Q: What surface of the target does the binder cover?

A: The target is a MarR family transcriptional regulator from unclassified Candidatus Bathyarchaeota, possibly just one domain of it. The binder, a nanobody, covers a helix near the start of the chain, the loop after it and the C-terminal helix, a surface mixing hydrophobic and polar side chains. All structures and binding outcomes here are computed predictions, not measurements.

Q: Here is the target: MHVIMTYGKDSFDRKLPEDFSLLCMLSNLGVTSRETALSSEEIAERIHLQTDSIARLITKLIDKGLVASIEVENIEKFYVTLDGVRRVLTLYS

And the starting nanobody, numbered sequentially rather than by an antibody scheme: QVQLQESGGGLVQAGGSLRLSCAASGSSIRYKLVGWYRQAPGKQREFVAISLNELSRYAGSVKGRFTISRDNAKNTVYLQMNSLEPEDTAVYYCNVLVGLTLYWGQGTQVTVSA

Each trial mutates the parent, the best design so far. What happens with L97A, in the nanobody's CDR3?

A: Leu97 rests against the target's Tyr92. With alanine, predicted affinity falls sharply and no reliable binding pose emerges. A methyl group probably cannot fill the space leucine occupies beside that ring.

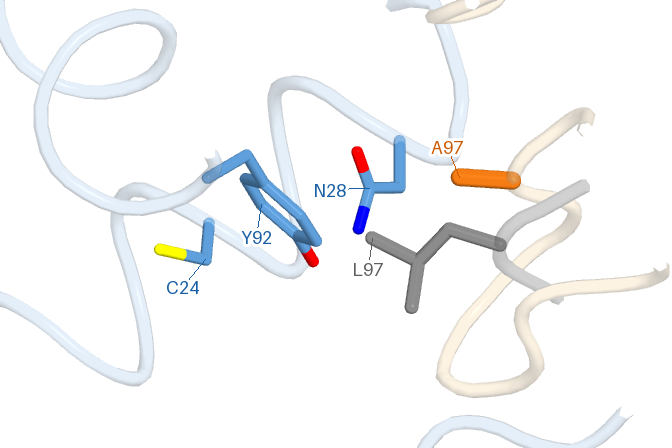
L97A beside target Cys24, Asn28 and Tyr92, with the old side chain gray, the new one orange and target residues blue. Each close-up shows one of several predicted models, with close polar atoms joined by dashes; some don't hold up in repeat predictions, and the text doesn't count them.

Q: And Y31H, in CDR1?

A: Tyr31 lies against the target's Leu29 and Gly30. The modelled interaction is essentially unchanged, so the parent stays. Histidine keeps both contacts, suggesting that another flat ring can serve here.

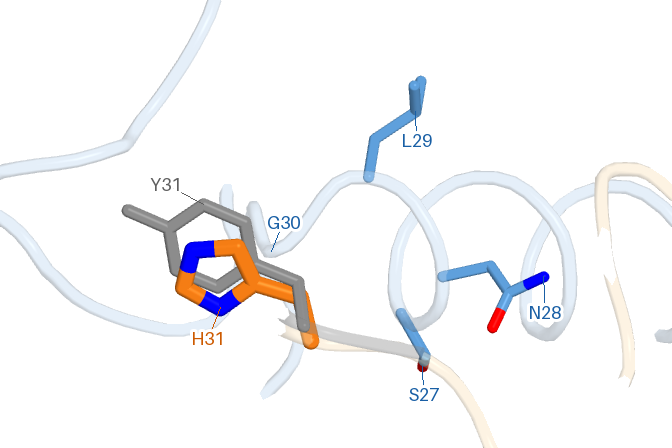
Y31H near target Asn28, Leu29 and Gly30.

Q: What about K32P with I50L?

A: Lys32 in CDR1 touches the target's Asn28, and Ile50 in CDR2 meets its Leu89 and Ser93. The modelled interaction gets much weaker, leaving no dependable pose. Proline restricts the backbone and leucine branches differently from isoleucine; either could spoil the fit.

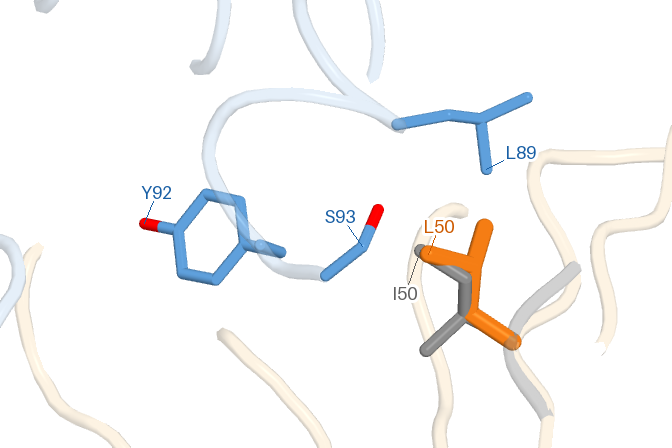
I50L, overlaid on the parent's pose, near target Leu89, Tyr92 and Ser93.

Q: What does G99A do in CDR3?

A: Gly99 has no consistent contact with the target. Predicted affinity falls steeply, and the nanobody finds no convincing placement. The contacts don't explain this; perhaps the loop needs a bend that glycine makes most easily.

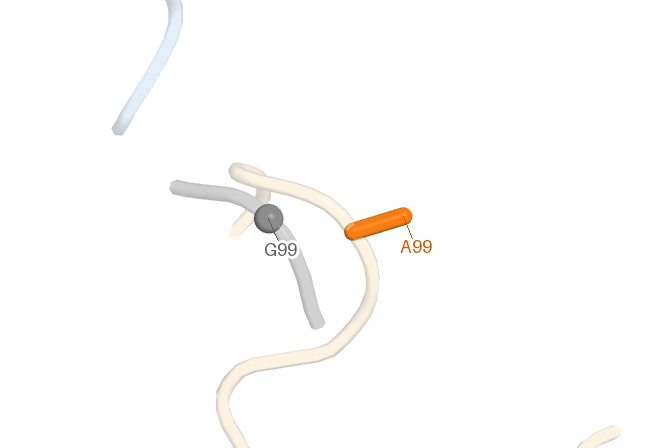
G99A, with no target residue close enough to draw.

Q: How does L55Q fare in CDR2?

A: Leu55 sits on Leu82, Val85 and Leu89 of the target's C-terminal helix. The modelled interaction becomes far weaker, with no trustworthy pose. That hydrophobic patch likely offers a polar amide little in return for shedding its water.

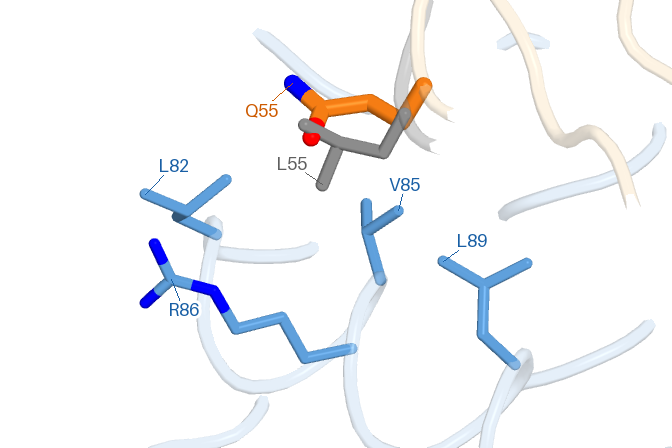
L55Q, overlaid on the parent's pose, near target Leu82, Val85 and Leu89.

Q: What about Y31R?

A: The parent's Tyr31 covers the target's Leu29 and Gly30. Predicted affinity falls a long way, and the pose becomes uncertain. Since histidine is tolerated, the trouble may be replacing a compact ring with a long, charged chain.

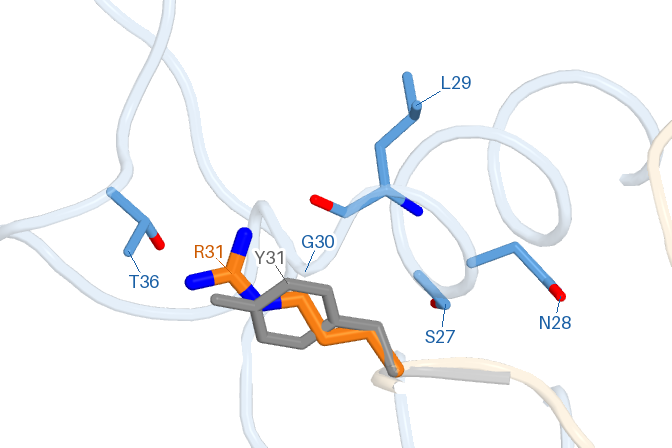
Y31R, overlaid on the parent's pose, near target Leu29, Gly30 and Thr36.

Q: Suppose Y31F, T101S and L102A come together?

A: Tyr31 has those same partners; in CDR3, Thr101 makes no lasting contact and Leu102 grazes the target's Gly8 and Lys9. Predicted affinity rises, and this becomes the parent. The pose shifts: Phe31 keeps Leu29 and Gly30, Ser101 stays uninvolved, and Ala102 meets the target's Phe12. A smaller residue at 102 may let the loop settle there, but no single mutation can take the credit.

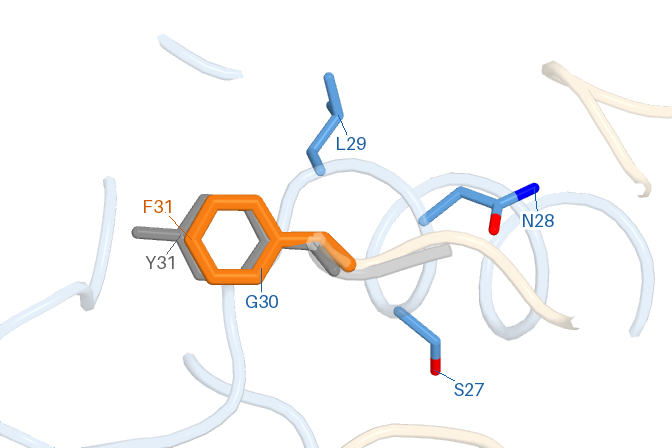
Y31F near target Asn28, Leu29 and Gly30.

Q: From that parent, what do F31N and L55R do?

A: Phe31 contacts the target's Leu29 and Gly30, and Leu55 its Leu82, Val85 and Leu89. The modelled interaction gets much weaker, and no credible pose remains. Losing the ring could hurt, as could putting a charge on a hydrophobic patch, particularly near the target's Arg86.

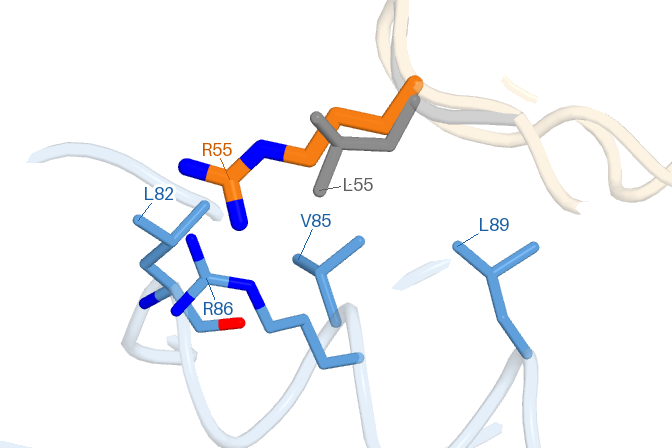
L55R, overlaid on the parent's pose, near target Leu82, Val85, Arg86 and Leu89.

Q: And L55Q paired with S56W?

A: Leu55 occupies that patch, while neighbouring Ser56 only brushes the target's Leu89. Predicted affinity falls heavily, without a reliable pose. L55Q alone did likewise in the starting design, so it may be enough to explain this; tryptophan brings no rescue.

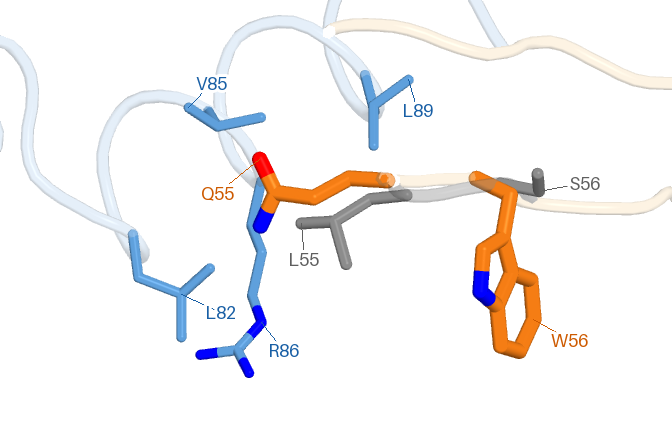
L55Q and S56W, overlaid on the parent's pose, near target Leu82, Val85 and Leu89.

Q: What about S56M with G99Q?

A: Ser56 skims the target's Leu89, and in this parent Gly99's backbone hydrogen-bonds to its Asn28. The modelled interaction is far weaker. The pose moves, Met56 finds no steady partner and Gln99 hardly reaches Asn28. As with G99A, a side chain at 99 may distort the loop, though methionine could contribute.

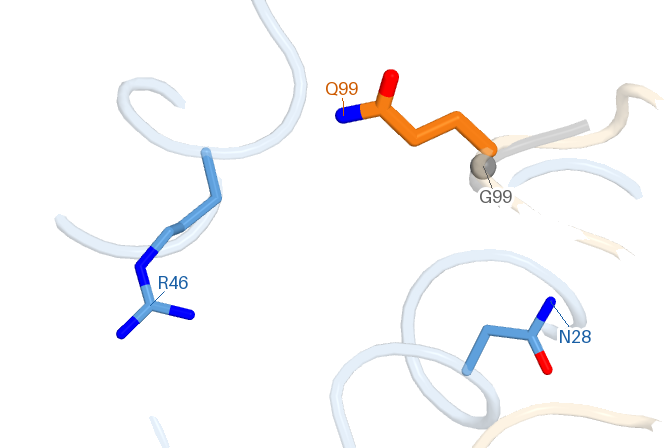
G99Q near target Asn28 and Arg46.

Q: How do R57K and A102P fare?

A: Arg57 in CDR2 leans on the target's Leu89 and hydrogen-bonds to Ser93; Ala102 touches its Phe12. The modelled interaction gets stronger, and both mutations are carried forward. Lys57 bonds to and rests on Ser93, Pro102 keeps Phe12, and the nanobody's Asn53 gains contact with Val85. Proline may stiffen CDR3, and lysine may fit the target's chain end better, but their effects cannot be separated.

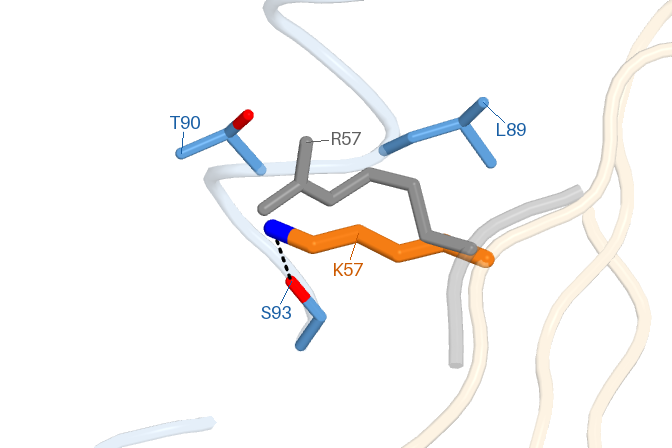
R57K near target Leu89, Thr90 and Ser93.

Q: What follows from K32Y, S56E and P102W?

A: Lys32 meets the target's Asn28, Ser56 now has no stable contact, and Pro102 lies on the target's Phe12. Predicted affinity falls drastically, and no pose is well supported. Two bulky rings might crowd the interface, although the new charge could also matter.

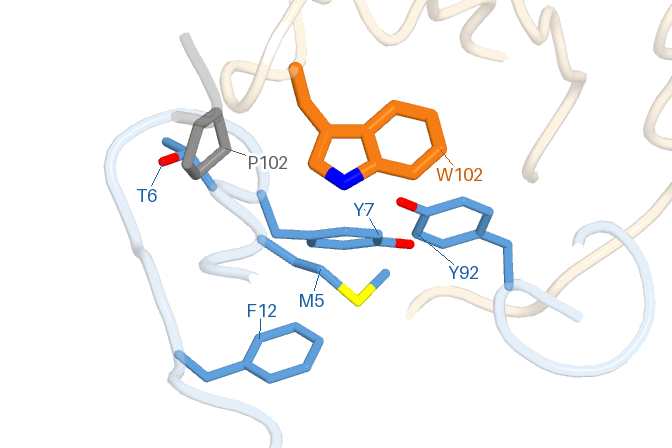
P102W near target Tyr7, Phe12 and Tyr92.

Q: And S51M, S56Y and K57Y, all in CDR2?

A: Ser51 lightly touches the target's Leu89, Ser56 has no regular partner, and Lys57 hydrogen-bonds to the target's Ser93. The modelled interaction gets much weaker. The nanobody sits differently: Tyr56 contacts Arg14 and forms backbone hydrogen bonds with Arg14 and Leu16, Tyr57 lies on Ser21 and Met25, and Met51 holds nothing consistently. These contacts apparently cannot replace the original arrangement.

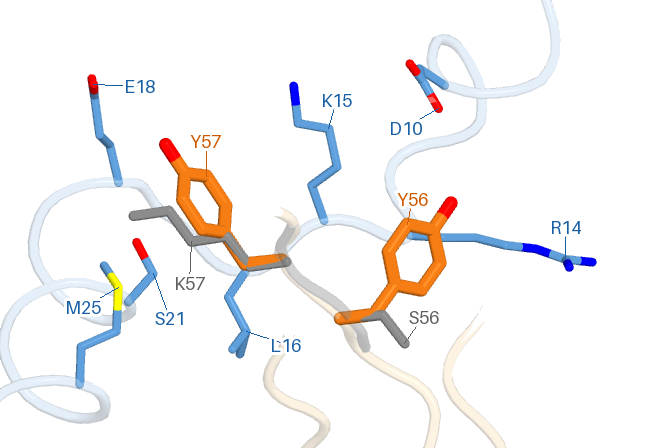
K57Y and S56Y, with the parent overlaid on the new pose, near target Arg14, Leu16, Ser21 and Met25.

Q: What about N95A, L97V and V98E in CDR3?

A: Asn95 and Leu97 both touch the target's Phe12. Leu97 also meets Tyr92 and makes a backbone hydrogen bond to Asn28, which Val98 grazes. Predicted affinity falls sharply. In a shifted pose, Ala95 and Val97 make only glancing contacts and Glu98 no steady ones; the nanobody's Lys32 loses Asn28 and its Tyr37 loses Phe12. Shortening Leu97 is a plausible cause, given L97A, but is not isolated here.

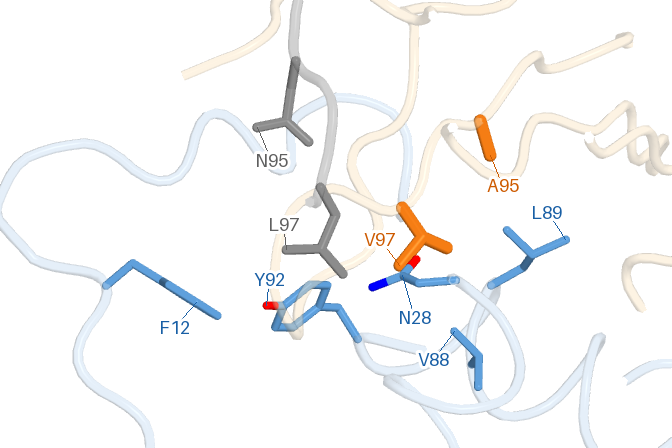
L97V and N95A near target Phe12, Asn28, Leu89 and Tyr92.

Q: What does L52Q do in CDR2?

A: Leu52 sits against the target's Val85, Val88 and Leu89. Predicted affinity rises, making this the parent. Gln52 hydrogen-bonds to the target's Ser27 and Asn28 and rests on Ser27. Elsewhere in the nanobody, Leu33 picks up Val88 and Ile50 loses Ser93. Glutamine probably works here, unlike at 55, because polar partners are within reach.

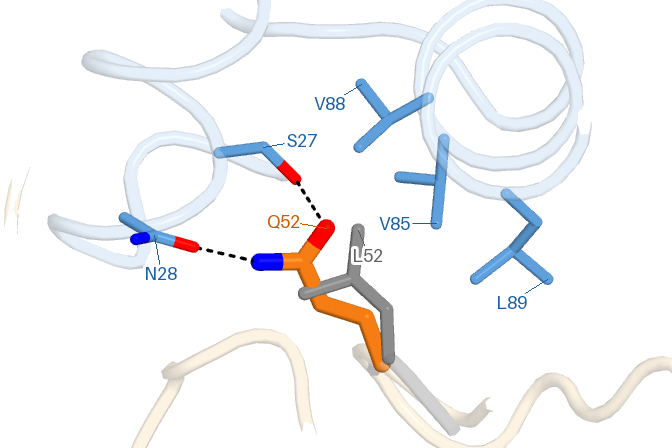
L52Q near target Ser27, Asn28, Val85, Val88 and Leu89.

Q: And K57Y with L97Y?

A: Lys57 bonds to the target's Ser93; Leu97 contacts its Phe12 and Tyr92 and bonds through the backbone to Asn28. The modelled interaction becomes far weaker. The pose shifts, with Tyr57 on Leu89, Thr90 and Ser93 and Tyr97 touching only Asn28. The nanobody's Arg30 gains a salt bridge to Glu35, but Phe31 trades Leu29 and Gly30 for Ser33 and Glu35, and Lys32 loses Asn28. Tyrosine may be too large at 97, though the lost hydrogen bond at 57 could also count.

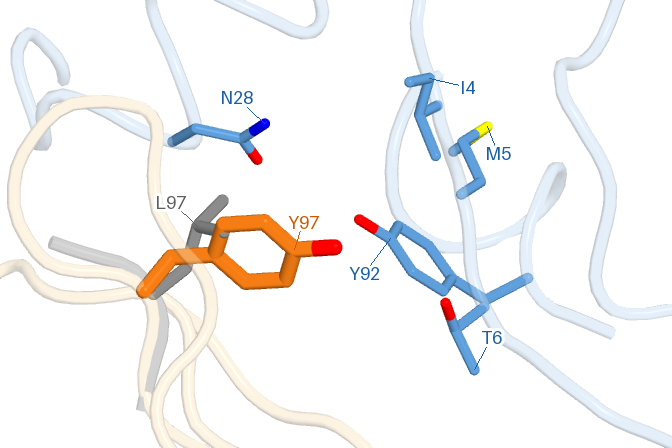
L97Y, with the parent overlaid on the new pose, near target Met5, Asn28 and Tyr92.

Q: Which design comes out best?

A: The one carrying Y31F, L52Q, R57K, T101S and L102P, the last reached through alanine. Its predicted affinity is far above the starting design's, and its interface is modelled with confidence.

Its sequence is: QVQLQESGGGLVQAGGSLRLSCAASGSSIRFKLVGWYRQAPGKQREFVAISQNELSKYAGSVKGRFTISRDNAKNTVYLQMNSLEPEDTAVYYCNVLVGLSPYWGQGTQVTVSA

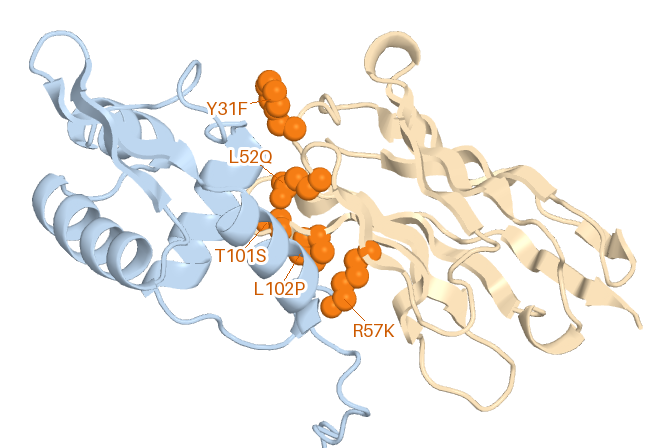
The final complex, target pale blue and binder pale orange, with side chains that differ from the start as orange spheres.

Q: So what does this target want from a binder?

A: The predictions favor hydrophobic cover at two places: Leu55 on the target's Leu82 and Val85, with Ile50 on Leu89 nearby, and Leu97 against its Phe12 and Tyr92. The nanobody's Tyr37, Asn95, Pro102 and Trp104 also gather around Phe12.

At the polar spots they favor matched hydrogen bonds: Gln52 to the target's Ser27 and Asn28, the backbones of Leu33, Leu97 and Gly99 to Asn28, Asn53 to Thr32, and Lys57 to Ser93. They also favor a ring at nanobody position 31, glycine at 99 and a compact residue at 102, though the evidence for 57 and 102 comes only from combined mutations.

They disfavor polar or charged residues at 55, arginine at 31, a side chain at 99 and shrinking Leu97. Variants that add large aromatics at 32, 56, 57, 97 or 102 all have much lower predicted affinity, but always alongside other mutations, so those warnings are less certain.